Student: An exposed phenylalanine sits among charged side chains on this target, an aldehyde-activating protein from Alphaproteobacteria. What suits such a site?

The target: MSEVTHRGSCNCGQVRFEIEGKLGKFGFCHCTTCRKASGTAFTANASVKRARVRFLTGEEAISRYESSPGVFRCFCSNCGSPIYKEKAEMPDTIRIRLGILDTPVGAKPLAHAFWGEKADWYDLKGDMPAYEDWAPVLKDEVEE

The starting nanobody: EVQLVESGGGLVQAGGSLRLSCVASGIDISNDWMAWYRQPPGNERDWVATIYRETIAYADSVKGRFTVSRDNAKNTLYLQMNSLEPEDTATYYCWDANRNIWGQGTLVTVSS

Here is the predicted structure of the unmutated complex.
Amino acid sequence: MSEVTHRGSCNCGQVRFEIEGKLGKFGFCHCTTCRKASGTAFTANASVKRARVRFLTGEEAISRYESSPGVFRCFCSNCGSPIYKEKAEMPDTIRIRLGILDTPVGAKPLAHAFWGEKADWYDLKGDMPAYEDWAPVLKDEVEE
Amino acid sequence: EVQLVESGGGLVQAGGSLRLSCVASGIDISNDWMAWYRQPPGNERDWVATIYRETIAYADSVKGRFTVSRDNAKNTLYLQMNSLEPEDTATYYCWDANRNIWGQGTLVTVSS
């Protein structure tokens, strides 16, 4: 059993949640849809089992946008903060937006996905592997 | 209190059909992510199908043979299983993903 508990919240505070256990592997997604969903150069998301996530308040305030068949981007209806992404083909897993966590992440990103679609206005430094599409190390599987 | 109860399982010959029901009590499932999973003997639970509003998805192994639906007036989720194969033998569970509530399961056995 993990002793770590993460906490997160939207900007207005209506949506608050906890995640039991360590966050899974994560990286940066540079695809166009991710950039539009975040309003910035890329997204950073951690895959977690849905059962590990507990909404303390505001779950009813979450709105969902179906960005492609069976893929929903979920955000606070009051303040617009993106909260997570979910897929109908993987109902036991959600992808939490790291930027809304109130606790330290405790891990470093592993790779860039969809590097060829990256924003032209933000230069990332470092030596993380960069992939033209999905990064193999960033499977949607989560830590147990 | 709050529970999901599956029914409709049983013994059926290959090529046959069954319809499973999942009745919810104590909660309203009409706007929840609902899923069917199955657990073959000696194996882990596998995802079968998901329904959320108009969105439906199926595992590749059941596409074209299984149909998920719901009747919100009866607070009930269904799984119509056609063209059953011995590999479909499993205990079938319904799951409310939003609330993380599982049913007790209903056994389906498909004989050759």

Tutor: All structures and outcomes here are computed, so real binding may differ. Numbering is sequential along each chain, without an antibody scheme. The phenylalanine is target Phe72, on a strand. The binder's CDR1 and CDR2 meet it, while framework residues and CDR3 touch the target loop around Pro91.

Student: Does Trp33Met + Tyr52Leu make the binder bind better?

Tutor: Yes, predicted binding goes up, making this mutant the running best. In CDR1, Met33 gives up tryptophan's hydrogen bond to target Glu86 and its contacts with Phe72, Lys87 and Ala88, resting against Glu86 and Pro91. In CDR2, Leu52 still touches target Arg64 and Phe72. Binder Asn98 gains a hydrogen bond to Arg64, so slimmer side chains may let the surfaces settle together.

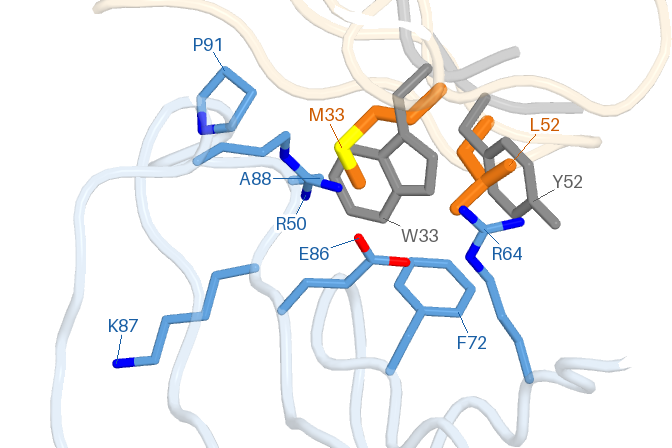
Trp33Met + Tyr52Leu near target Arg64, Phe72, Glu86 and Pro91, with old side chains gray, new ones orange and target residues blue. The close-ups each come from a single predicted structure, whose polar contacts are dashed; the text goes by what most predictions agree on, which may be fewer bonds.

Student: Tighter or looser after Leu52Asn + Thr55Ile?

Tutor: Much looser in the prediction, with no reliable placement. Asparagine puts a polar group against target Phe72, and isoleucine removes the hydroxyl through which CDR2's Thr55 bonds to target Glu66. Either could be responsible.

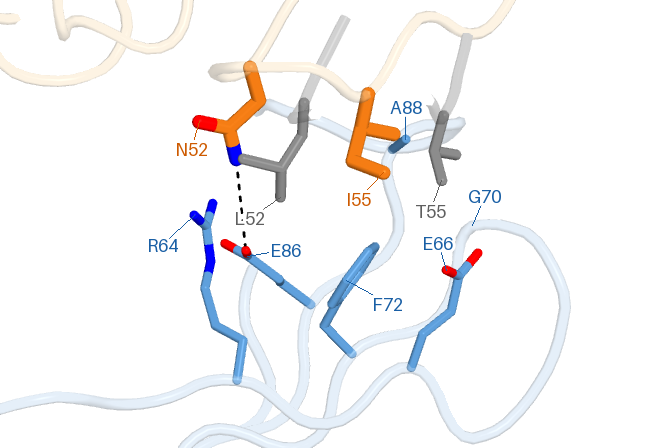
Leu52Asn + Thr55Ile near target Arg64, Glu66 and Phe72.

Student: Would ordering Leu52Tyr + Ala57Val give me a better binder?

Tutor: No, a worse one is expected. Tyr52 keeps target Arg64 and Phe72, CDR2's Val57 keeps target Ala88 and Glu89, and binder Met33 even gains Phe72. The contacts don't explain the decline.

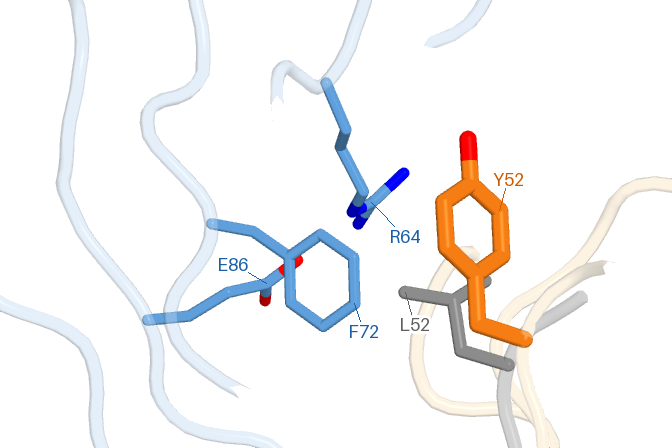
Leu52Tyr beside target Arg64, Phe72 and Glu86.

Student: Is the binder worse after Thr55Phe + Ala97Gln?

Tutor: Yes, it is predicted to bind far worse, and its position becomes uncertain. Phenylalanine cannot keep the hydrogen bond to target Glu66, and glutamine adds length where CDR3's Ala97 rests against target Arg50.

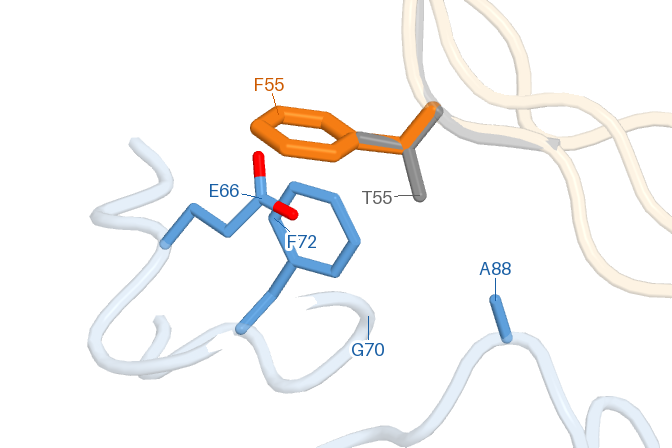
Thr55Phe on the earlier design's pose, near target Glu66 and Phe72.

Student: Is Leu52Ile + Asn98Asp beneficial, detrimental or neutral?

Tutor: Beneficial in the model, and this becomes the running best. Ile52 keeps leucine's partners. In CDR3, Asp98 trades a hydrogen bond to target Arg64 for salt bridges with Arg50 and Arg64. That attraction plausibly outweighs repulsion from nearby target Glu86, though isoleucine may also contribute.

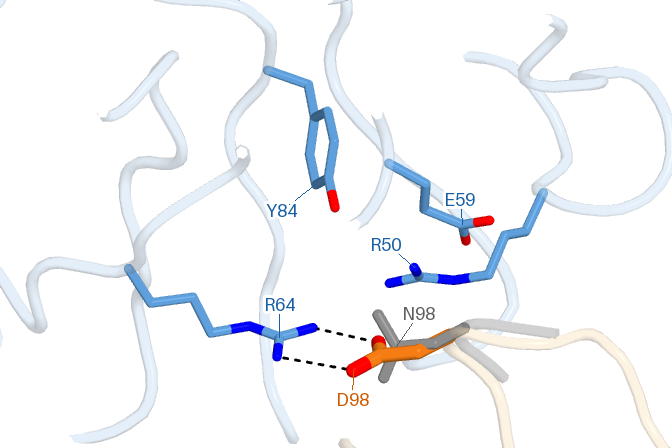
Asn98Asp near target Arg50 and Arg64.

Student: Does Thr50Gly + Asp98Glu reduce affinity?

Tutor: Yes, predicted affinity falls sharply, with no dependable pose. CDR2's Thr50 touches target Ala88 and hydrogen-bonds to its backbone, and glycine has no side chain for that. Glutamate keeps the charge, but its extra length may fit the target arginines poorly.

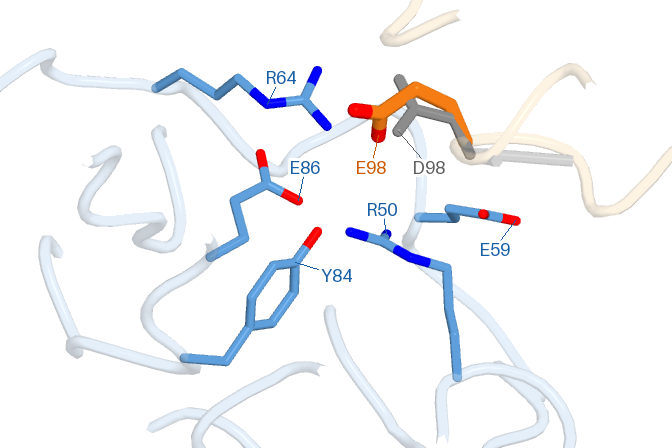
Asp98Glu on the earlier design's pose, near target Arg50, Arg64 and Glu86.

Student: Does Arg53Pro + Ala97Val improve binding?

Tutor: No, modelled binding is far worse, and the arrangement is unresolved. CDR2's Arg53 hydrogen-bonds to the backbone of target Arg64. Proline has no hydrogen to donate and could distort the loop, while branched valine may crowd target Arg50.

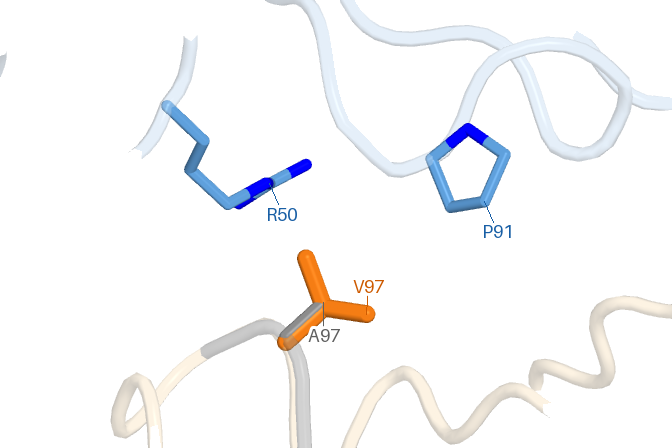
Ala97Val on the earlier design's pose, near target Arg50 and Pro91.

Student: Tighter or looser with Thr50Phe + Arg99Lys?

Tutor: Far looser, the model suggests, without settling on a pose. CDR3's Arg99 has no lasting target contact, so suspicion falls on phenylalanine, which replaces the hydroxyl bonded to target Ala88 with a bulky ring.

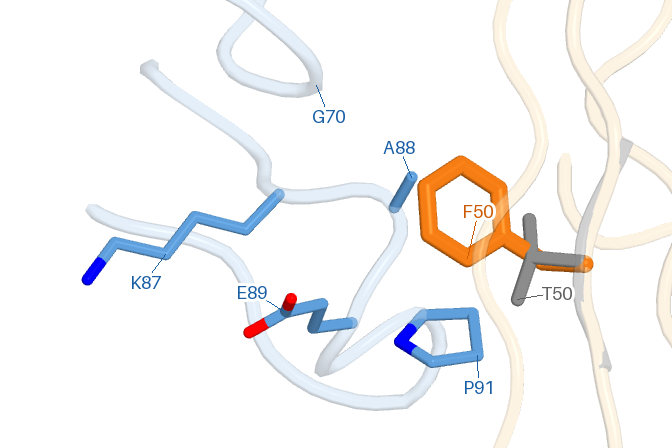
Thr50Phe on the earlier design's pose, near target Ala88, Glu89 and Pro91.

Student: Would Ala57Leu + Ala97Arg be a better binder to order?

Tutor: No, it is predicted to be worse. Leu57 keeps target Glu89 but loses Ala88. Arg97 gains a salt bridge with target Glu86 and a hydrogen bond to Pro91's backbone, yet brings positive charge near Arg50 and Arg64. Binder Asp98 loses its bridge to Arg50, so the new bonds seem to come at a price.

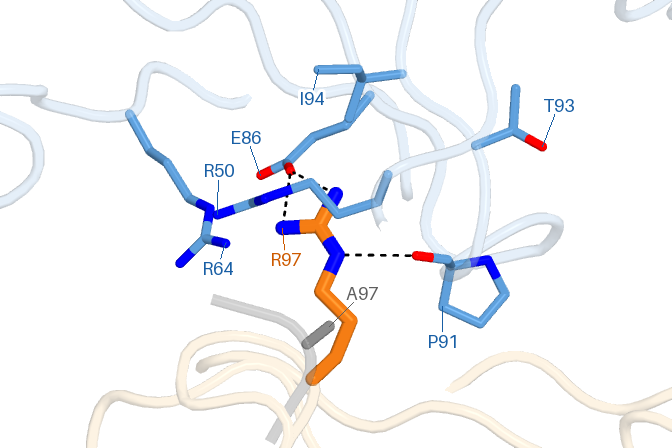
Ala97Arg among target Arg50, Arg64, Glu86 and Pro91.

Student: Is Asn31Gly + Asp98Pro worse than the running best?

Tutor: Yes, computed binding is far worse. CDR1's Asn31 only brushes target Arg64, so glycine gives up little contact. Pro98 loses the salt bridges and merely grazes target Glu59, probably the greater cost. Binder Tyr37 also leaves target Pro91, and binder Ile52 leaves Arg64 while gaining Ala88.

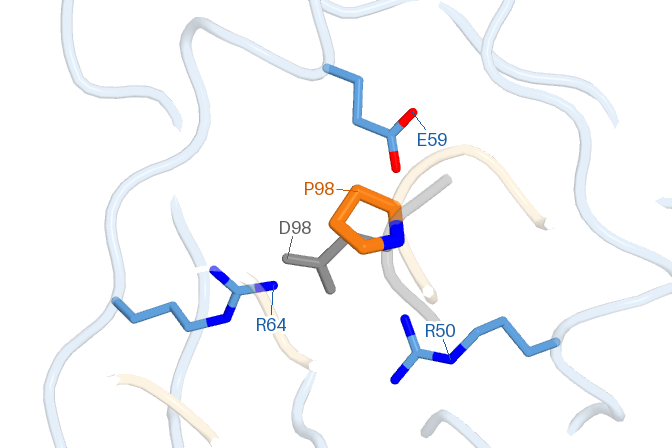
Asp98Pro near target Arg50, Glu59 and Arg64.

Student: Which label fits Thr55Ile + Ala97Tyr: beneficial, detrimental or neutral?

Tutor: Strongly detrimental in the prediction, with no trustworthy pose. Isoleucine again removes the hydroxyl serving target Glu66, and tyrosine may be too large beside target Arg50. Their effects can't be separated.

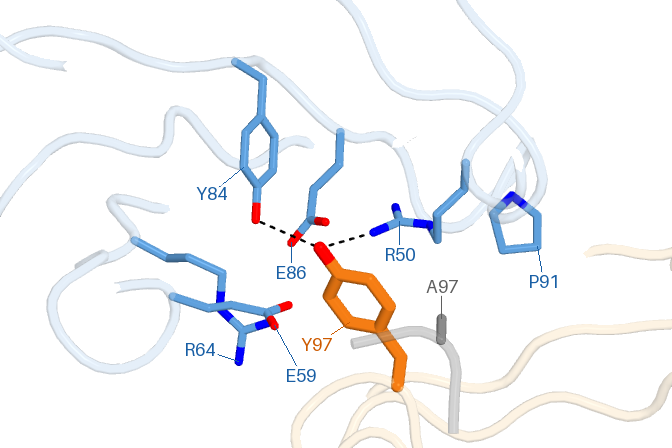
Ala97Tyr near target Arg50, Arg64 and Glu86.

Student: Does Met33Gln + Arg53Tyr lower affinity?

Tutor: Yes, expected affinity drops steeply, and the binder can't be placed reliably. Glutamine is more polar than methionine, perhaps a poor match for target Pro91. Tyrosine may not reproduce arginine's bond to the backbone of target Arg64.

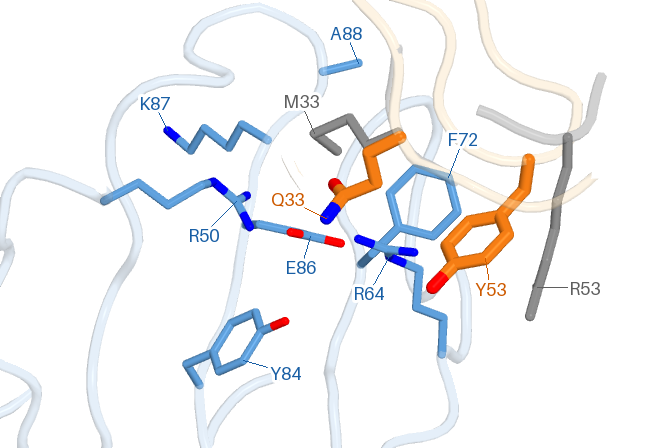
Met33Gln + Arg53Tyr on the earlier design's pose, near target Arg64, Phe72 and Glu86.

Student: Does Thr55Glu + Ala57Lys strengthen binding?

Tutor: No, it is predicted to bind worse. Lys57 keeps alanine's contacts without forming a salt bridge to target Glu89. Glu55 moves from target Phe72 to Pro69 and Gly70, and faces Glu66 with like charge, probably turning a hydrogen bond into repulsion.

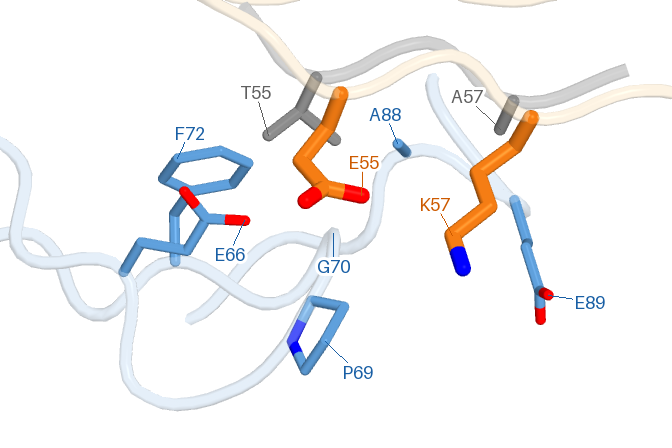
Thr55Glu + Ala57Lys near target Glu66, Phe72 and Glu89.

Student: Tighter or looser after Ile52Tyr + Ala97Ser?

Tutor: Looser, as modelled. Tyr52 keeps target Arg64 and Phe72, but Ser97 only skims Arg50 and Pro91. Binder Met33 shifts from Pro91 toward Arg64 and Phe72, binder Arg53 loses its hydrogen bond, and Asp98 loses its bridge to target Arg50. Either substitution may unsettle its neighbors.

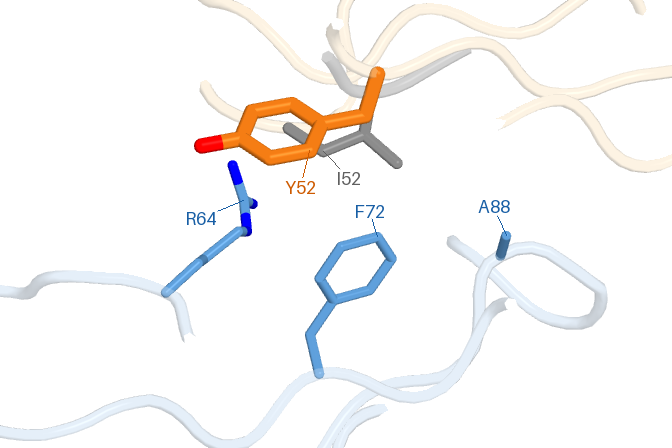
Ile52Tyr beside target Arg64, Phe72 and Ala88.

Student: Would ordering Arg53His + Ala97Arg get me a better binder?

Tutor: No, the prediction is a worse one. His53 has no consistent contact, forfeiting the bond to target Arg64. Arg97 again bonds to target Glu86 and Pro91 while approaching the target arginines, and binder Asp98's salt bridge with Arg50 gives way to a backbone hydrogen bond. That repeated loss suggests Arg97 interferes with the charge pairing.

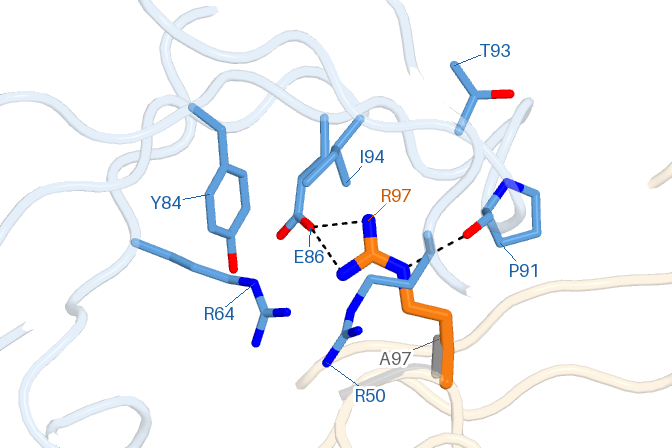
Ala97Arg near target Arg50, Arg64, Glu86 and Pro91.

Student: Is the binder worse with Thr50Phe + Asn100Ile?

Tutor: Yes, far worse by prediction, with no convincing pose. CDR3's Asn100 hardly reaches target Ala51. Both mutants containing Phe50 fare this way, which points toward its bulk or the lost bond to target Ala88.

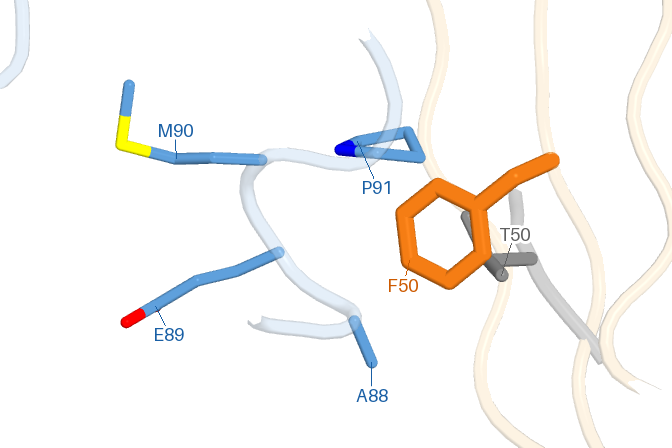
Thr50Phe beside target Ala88, Glu89 and Pro91.

Student: Is Thr55Arg + Ala57Tyr beneficial, detrimental or neutral?

Tutor: Heavily detrimental, as computed. Arg55 forms a salt bridge with target Glu66 but leaves Phe72. Tyr57 hydrogen-bonds to Glu66 and touches target Gly70, Phe72 and Ala88, leaving Glu89. Binder Arg53 loses its hydrogen bond. The larger side chains may displace CDR2, but the contacts don't explain so large a drop.

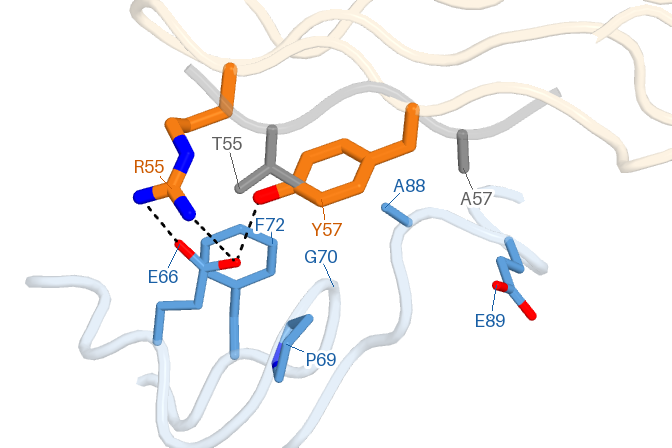
Thr55Arg + Ala57Tyr near target Glu66, Gly70, Phe72 and Ala88.

Student: Which design comes out best overall?

Tutor: The one carrying Trp33Met + Tyr52Ile + Asn98Asp. It is predicted to bind far better than the start, with moderate confidence in its interface.

Its sequence: EVQLVESGGGLVQAGGSLRLSCVASGIDISNDMMAWYRQPPGNERDWVATIIRETIAYADSVKGRFTVSRDNAKNTLYLQMNSLEPEDTATYYCWDADRNIWGQGTLVTVSS

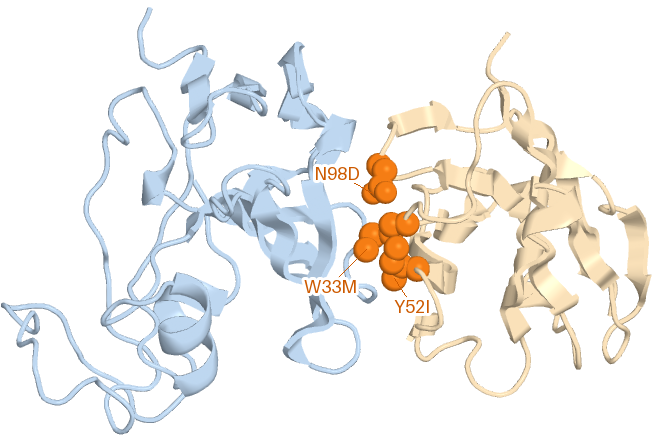
The final complex, target pale blue and binder pale orange, with side chains that differ from the start as orange spheres.

Student: What does this target want from a binder?

Tutor: The predictions favor a short acidic side chain at binder position 98, between target Arg50 and Arg64, an aliphatic one at 52 against Phe72, and flexible methionine at 33 against Glu86 and Pro91. Binder Ala35, Tyr37, Trp47 and Trp95 also surround Pro91, though none is varied here.

They favor keeping binder Thr50, Arg53 and Thr55, which hydrogen-bond to the target's Ala88 backbone, Arg64 backbone and Glu66 respectively, with small alanines at 57 and 97. They disfavor bulk at 50, 55, 57 and 97, negative charge facing Glu66, and positive charge beside the target arginines, even when it brings new contacts. Since substitutions come in pairs, each single-position preference remains an inference.